Q: What surface does this 65-residue minibinder cover on its target, a dynamin N-terminal domain-containing protein from Gammaproteobacteria?

Target: MQKNLFEVIVVATMSAGKSTVINALIGKELLHSANEATTATITRIHDKDDLPFFSGNAYGYKSELIAEAHNIDAQTLREWNANPKIKMIDLMGDIEALYNDEAELVIYDTPGPNNSQDDNHEALTMGVINDGGYGLILYVLNATQLGVNDDRSLLEKIKEAVGKDPNKEILFLLNKADCLDEEKGERLDQVVIRTKKYLTEVGFNNPIIIPTAANYALVLQKMLNKALLTRSEKAELRIALDRLNTNLIVTSTIETEQKLKILNNIKKIKTEERVKTANGTVTKQRLERALMKSGFGVVNYLLQKRLAVINSPS

Starting binder: MIIPEGLTPEERRRRERFYRELKYFARKKREIKEEADRTGDLEATEAAMAELAAEYAEFRRRVLG

Predicted complex (target, then binder):
């Protein structure tokens, strides 16, 4: 019953929202942004169909099992990340947005940049990349903070690593697209154009850039999963439902045929089931459409296509 | 669910039991969410989900420990 692996490495610039992006991908809030700057531990997230709750195993430097959680929460994961004896964390759960009939998806959360420890964290990230087991890198950028020189150094090393193997791919998630202020002239289409220009200067040919609003995606998923929301999350949900439109999809650099297919999939959602929110009752289809409009409809579409191809006999 | 070939009868029964229990927990989780859709009571939903997760953790410990 062993499936081929499709390994995805998530890398991010500082303040890009890597933990929120990963939480939105897995549909569960396990990672905290506070850990992004301080953790040196590599976390692997295994998509295991039919598991009702996420579990976790923590391993030491000799691959010995140090700790186990049969229903892991964010507090336990924070404690494991703070334990210097723990080298590796495996999380196992069902990523419901993706179908894994032919391949097992594994997401690697890499150490984020930090102030005085950047060399150690960069070395760990590049170590995972240079091991070469991955098929895809998700590189998370901040739409409000492009072109920082420290970010460019790591990105150049990643470009070299990916360029050595035609079977390796990189996708750029332009996160925090919701933080752009159109009233001050901050237009997403112009930010995407500048991002493409920047990545081309680094050496990427025709980079695939996907705008995302991971904060909106996560709160929408939490509501769809009937999680209790904080006061700030209830406010974020209202804003997401009011503000999300197709602009994040349209401004992505994916092929027009793919944009049209995703837009058509949104139109086909007819889930009239009602969901109670803090501000009244909405249809489930409104929540599901908003989630796709957060950019994660594009991300999940591209991931699903790559999962389907890995085991294709052609 | 696919059960590997070559298992002893006892190993096969343990895997089949474990898989049935996974289906039970998945069904109960779905029922909790459906009740939440009807009532809108997310505090009660959180409590019910925590109880189910504790039962699941106990089950995993018994079978995998």
């Amino acid at each position: 019953m062993q499936k081929n692996l499709f390994e995805v490495i998530v890398v991010a610039t500082m303040s890009a929202g890597k933990s929120t992006v990963i939480n939105a991908l897995i549909g569960k809030e396990l990672l905290h942004s506070a850990n992004e700057a301080t953790t040196a531990t590599i976390t692997r997230i295994h998509d295991k169909d039919d598991l009702p709750f996420f579990s976790g195993n923590a391993y030491g430097y000799k691959s010995e099992l140090i700790a186990e959680a049969h229903n892991i929460d964010a507090q336990t994961l924070r404690e494991w990340n703070a334990n210097p004896k723990i080298k590796m964390i495996d999380l196992m759960g069902d990523i419901e947005a993706l179908y894994n009939d032919e391949a097992e998806l594994v997401i690697y959360d890499t150490p984020g940049p930090n102030n005085s420890q950047d060399d150690n964290h960069e070395a760990l990230t590049m170590g995972v990349i240079n091991d070469g087991g991955y098929g895809l890198i998700l590189y998370v950028l901040n739409a409000t903070q492009l072109g920082v020189n420290d970010d460019r150094s790591l990105l150049e090393k990643i470009k070299e690593a990916v360029g050595k193997d035609p079977n390796k791919e990189i996708l750029f998630l332009l996160n925090k697209a919701d933080c752009l202020d159109e009233e001050k002239g901050e237009r997403l289409d112009q930010v995407v154009i500048r991002t493409k220009k920047y990545l081309t200067e680094v050496g990427f040919n025709n980079p695939i850039i996907i705008p995302t609003a991971a904060n909106y995606a996560l709160v929408l998923q939490k509501m769809l999963n009937k999680a209790l929301l904080t006061r700030s999350e209830k406010a974020e949900l209202r804003i997401a439902l009011d503000r999300l439109n197709t602009n994040l999809i349209v401004t992505s650099t994916i092929e027009t045929e793919q944009k049209l297919k995703i837009l058509n999939n949104i139109k086909k959602i007819k889930t009239e089931e009602r969901v109670k929110t803090a501000n009244g009752t909405v249809t489930k289809q409104r929540l599901e459409r908003a989630l796709m409009k957060s950019g994660f409809g594009v991300v999940n579409y591209l991931l699903q296509k790559r999962l389907a191809v890995i085991n294709s006999p052609s | 669910m696919i059960i590997p070939e070559g298992l002893t009868p006892e190993e096969r029964r343990r895997r089949e039991r474990f898989y049935r229990e996974l289906k039970y927990f998945a069904r109960k989780k779905r029922e909790i969410k459906e009740e939440a859709d009807r009532t809108g009571d997310l505090e009660a939903t959180e409590a019910a989900m925590a109880e189910l997760a504790a039962e699941y953790a106990e089950f995993r410990r018994r079978v995998l420990g």

A: Mostly loops. The binder's first helix lies against target L51, P52, N225 and K226, and its second against target F53, H70, N71 and L228. Every structure here, and every gain, loss or lack of change, is computed rather than measured.

Q: Each round starts from the best design so far. What does G40→Y do to the binder?

A: Predicted affinity is lower. G40, in the loop between the helices, only grazes target K276. Tyrosine rests against that lysine, but binder K33 loses its packing against target N225.

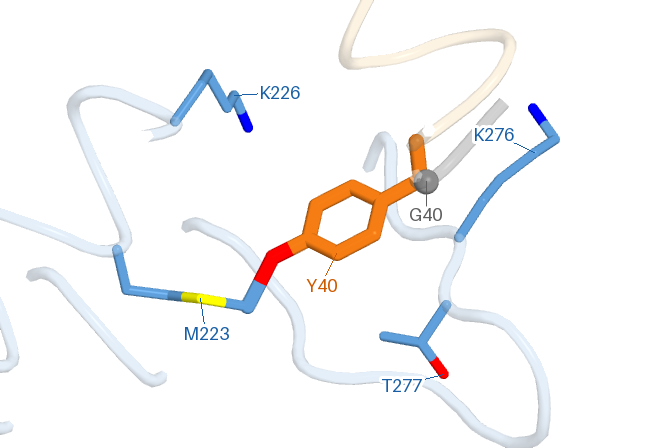
G40→Y, with the old residue gray, the new one orange, and target M223, K226, K276 and T277 blue. Only one of the repeated predictions is pictured each time, with dashes for its possible hydrogen bonds; the text follows the consensus of the predictions, so the two can differ.

Q: And D37→F, in the first helix?

A: It is predicted to be strongly deleterious. D37 forms a salt bridge with target K226, and with phenylalanine the binder has no reliable placement. This lysine-bearing patch probably needs the negative charge.

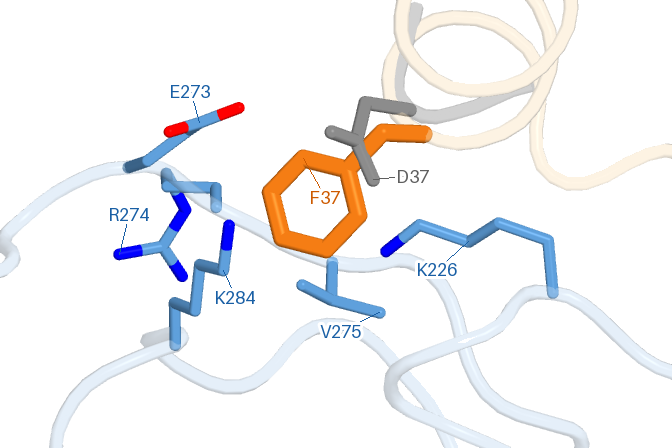
D37→F laid onto the earlier pose, near target K226, E273 and K284.

Q: What about G40→I?

A: Predicted binding is sharply reduced, and no convincing bound arrangement emerges. Since tyrosine also does worse, the loop may need glycine's small size or backbone freedom more than a closer contact with target K276.

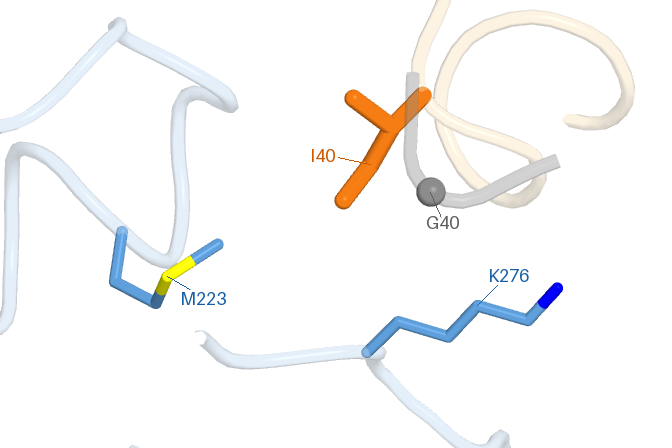
G40→I laid onto the earlier pose, beside target M223 and K276.

Q: How does L52→K fare in the second helix?

A: The modelled interaction gets weaker. Leucine lies against target F53, whereas lysine meets target P84 in a different binding arrangement. A charged side chain seems a poor replacement beside that aromatic ring.

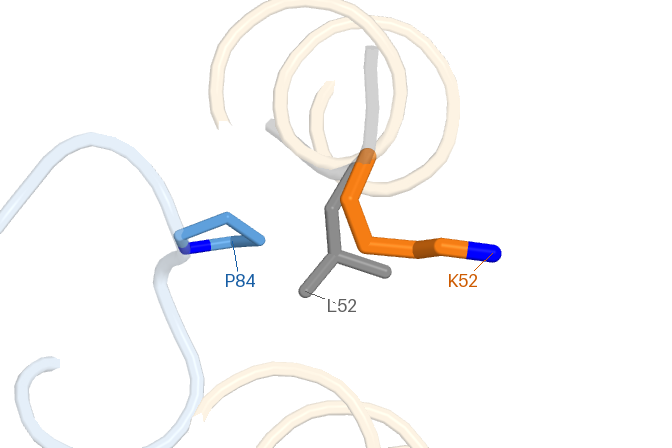
L52→K near target P84, with the old binder laid onto the new pose.

Q: What happens with L22→F/L52→T/R61→F?

A: The combination is predicted to destabilize the complex greatly. The original residues touch target L51, F53 and H70, respectively. The variant cannot be placed with confidence, and no single substitution can be blamed.

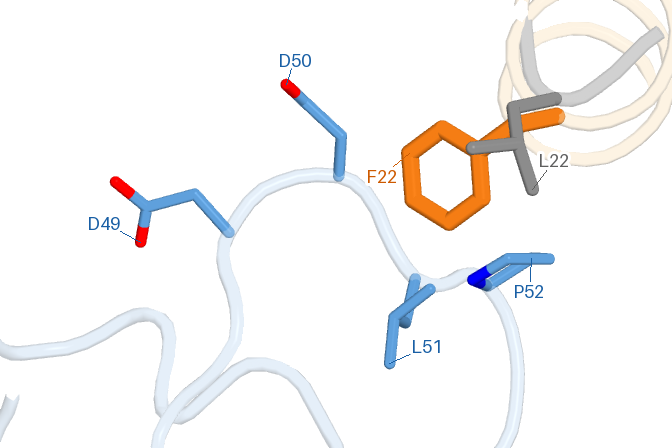
L22→F laid onto the earlier pose, near target D50, L51 and P52.

Q: And A57→E?

A: Predicted affinity is lower. Alanine in the second helix brushes target H70, while glutamate finds no lasting partner. Binder K33 and D37 gain salt bridges to target E96 and K284, but L22 loses its packing against target L51, and K33 against target N225 and K226. Those losses may outweigh the new charge pairs.

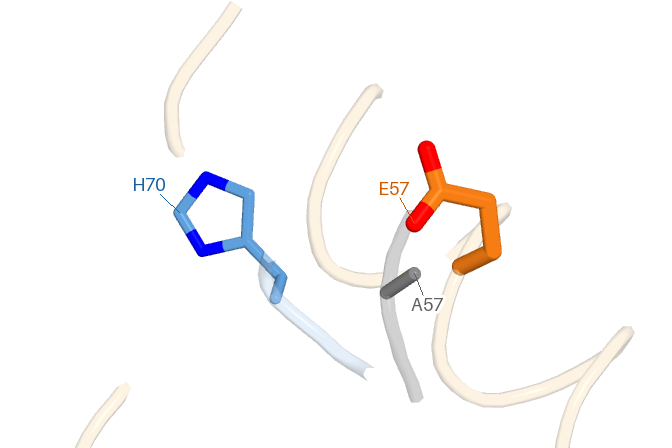
A57→E beside target H70.

Q: What does A53→E do, one turn away?

A: Predicted binding is reduced. Glutamate keeps alanine's contacts with target F53 and N71 and adds hydrogen bonds to target H70 and N71, and the same two salt bridges appear. However, binder M49 leaves target F53, and binder R60 loses its hydrogen bond to target H70. The new bonds may not repay the cost of partly burying a charge.

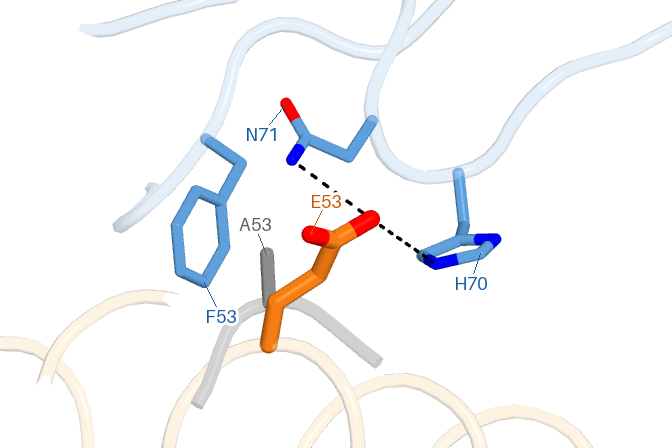
A53→E with target F53, H70 and N71.

Q: What about A26→R, in the first helix?

A: Predicted affinity is higher, and this becomes the best design so far. Alanine hardly reaches target P52, but arginine lies along target D50 and forms a salt bridge with it. Binder F18 also gains contact with target L51. Arginine's reach and charge plausibly suit this acidic spot.

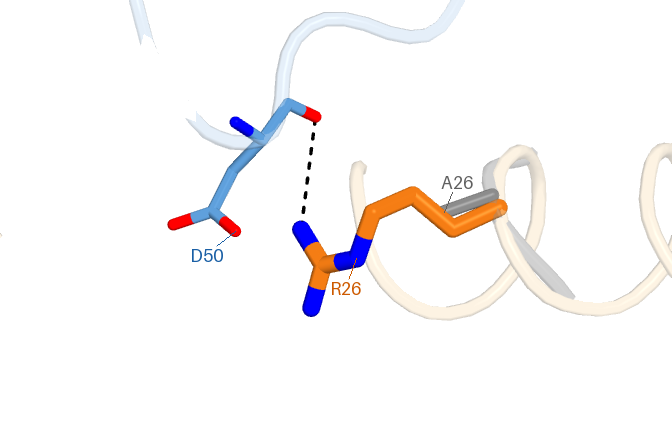
A26→R beside target D50.

Q: With R26 in place, what does K23→P do?

A: It is predicted to be beneficial and is carried forward. Neither residue contacts the target steadily, although binder K29 now rests against target F53. Proline restricts the backbone and might reshape the first helix, but the contacts do not clearly explain the gain.

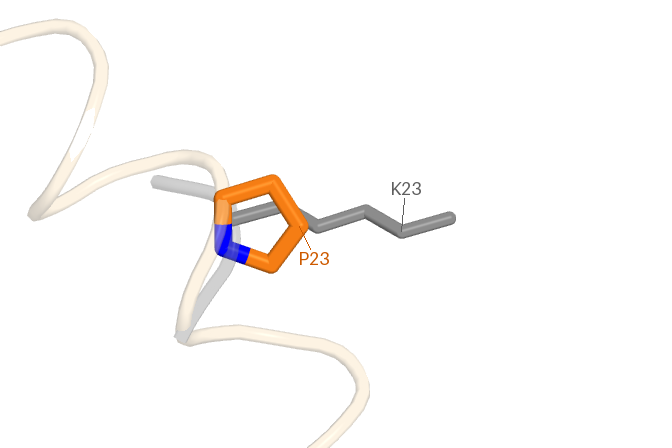
K23→P, with no target residue close enough to be drawn.

Q: How about I2→F/F25→L/R61→Y?

A: The modelled interaction gets much weaker. Position 2 trades packing against target K3 for a glancing touch of target M1, leucine scarcely reaches target P52 where F25 sits snugly, and tyrosine loses R61's contact with target H70. Binder K29 and M49 also leave target F53. The loosening is widespread, and its cause is not isolated.

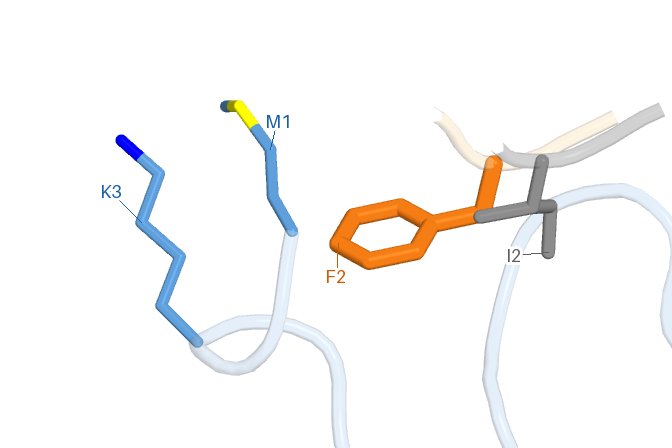
I2→F near target M1 and K3.

Q: And K29→V/K33→M/L52→F?

A: Predicted affinity is far lower, with no dependable model of the complex. K29 hydrogen-bonds to the backbone of target P52, and K33 to target N225. Valine and methionine side chains cannot donate such bonds, though the larger residue facing target F53 could also be responsible.

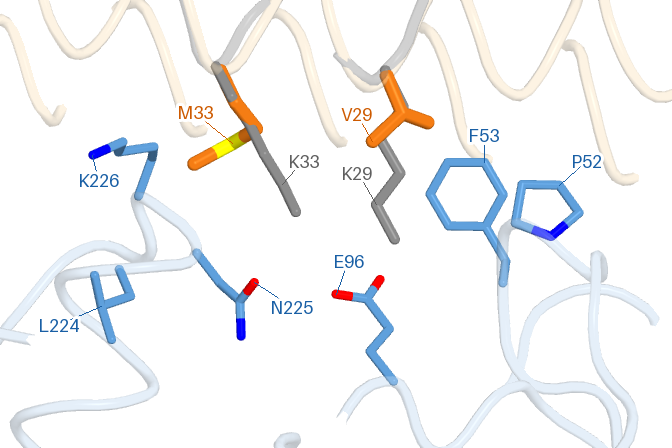
K29→V/K33→M laid onto the earlier pose, near target P52, F53, E96 and N225.

Q: What comes of L22→W/R60→T/R61→Y?

A: Predicted binding is greatly reduced. Tryptophan spreads over target D50, L51 and P52, where leucine now touches only D50. Threonine still meets target H70 but lacks R60's hydrogen bonds to it and to target S55, and tyrosine loses H70 altogether. The binder shifts, gaining contacts near its N-terminus while R26 loses its salt bridge. Extra packing apparently fails to offset the lost polar bonds.

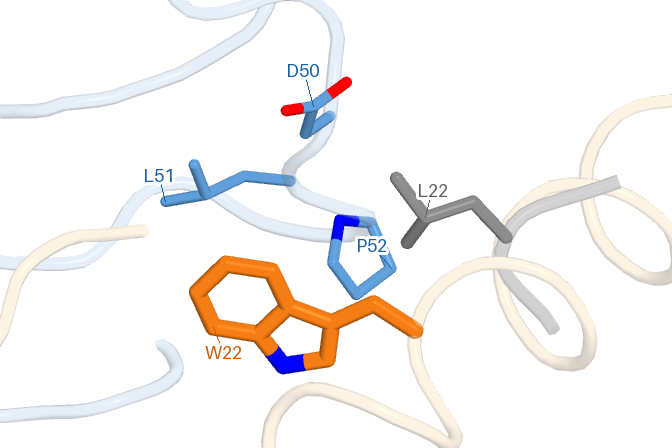
L22→W against target D50, L51 and P52.

Q: What about L22→A/R26→A/F59→H?

A: Together they are predicted to stabilize the complex, and all are kept. Position 22 goes from packing against target D50 to skimming that loop. A26 gives up the salt bridge but nestles against target D50, L51 and P52, while position 59 has no steady target partner before or after.

The binder shifts, bringing I2 onto target M92 and P4 onto target N57 and L65, at the cost of some packing by binder F18, K29 and K33. Smaller side chains may let the first helix settle closer, but no substitution can be credited alone.

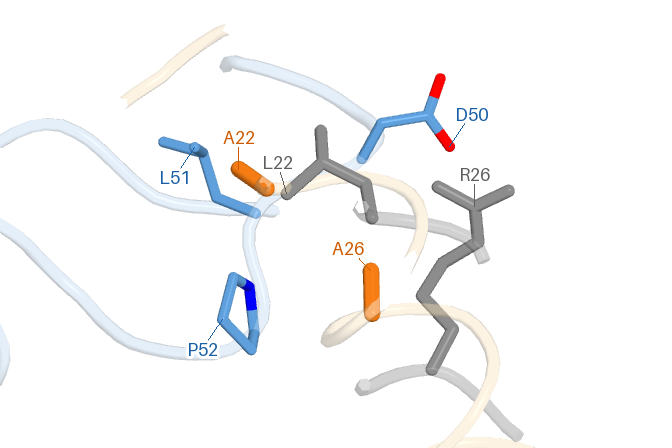
L22→A/R26→A beside target D50, L51 and P52.

Q: And T45→N, in the second helix?

A: Predicted binding is essentially unchanged, so threonine stays. Asparagine replaces packing against target K226 with a hydrogen bond to its backbone. Binder M49 gains contact with target F53 while D37 loses packing against target E273 and K284, which looks like an even trade.

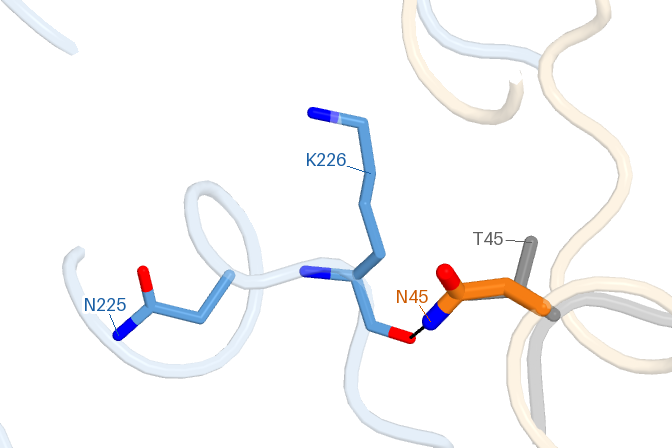
T45→N near target N225 and K226.

Q: What does P4→V do in the N-terminal loop?

A: It is predicted to be deleterious. Proline fits against target N57, L65 and E68, whereas valine only brushes target N57, Y59 and L65. The rigid ring probably holds this loop against the surface.

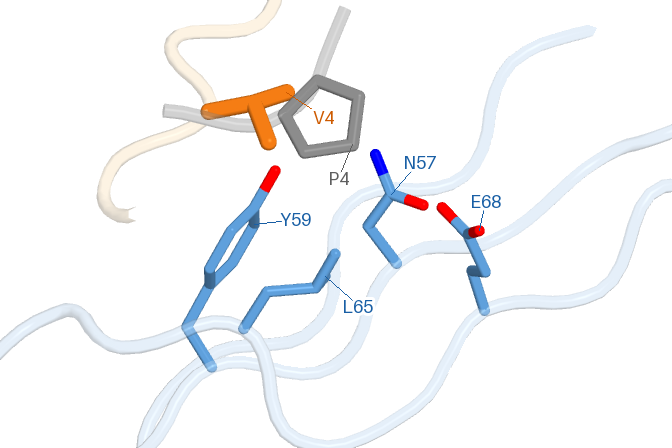
P4→V with target N57, Y59, L65 and E68.

Q: Which design is best overall?

A: The one carrying L22→A/K23→P/F59→H, with position 26 back to alanine. Its predicted affinity is far higher than the starting binder's, and its interface is modelled with confidence.

Final binder: MIIPEGLTPEERRRRERFYREAPYFARKKREIKEEADRTGDLEATEAAMAELAAEYAEHRRRVLG

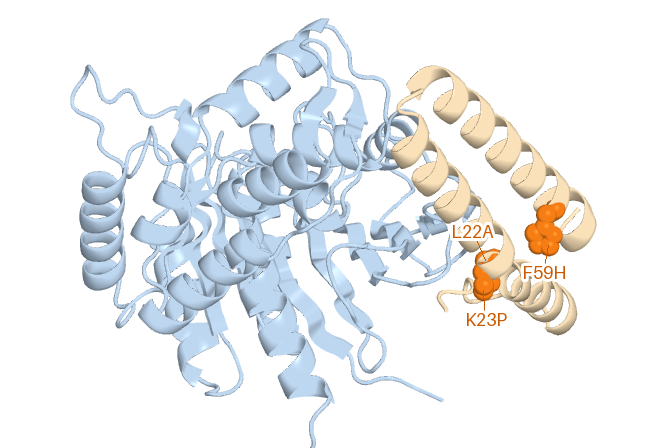
The final complex, with the target pale blue, the binder pale orange and side chains that differ from the start as orange spheres.

Q: So what does this target want from a binder?

A: The predictions favor a close fit to the target's D50 to F53 loop: compact P23 and A26, aromatic F25 and Y56, and nonpolar L52 and A53. Around that core, binder R15, R30 and K33 pair with target E68, D50 and E96, respectively, and acidic D37 pairs with target K226 and K284. Binder K29 bonds to the backbone of target P52, and R60 rests against target H70. The binder's loops do best with proline at 4 and glycine at 40.

The predictions disfavor lysine at 52, glutamate at 53 or 57, and bulky replacements at 37 or 40. Combinations that replace the interface lysines or arginines while adding aromatic rings also fare poorly.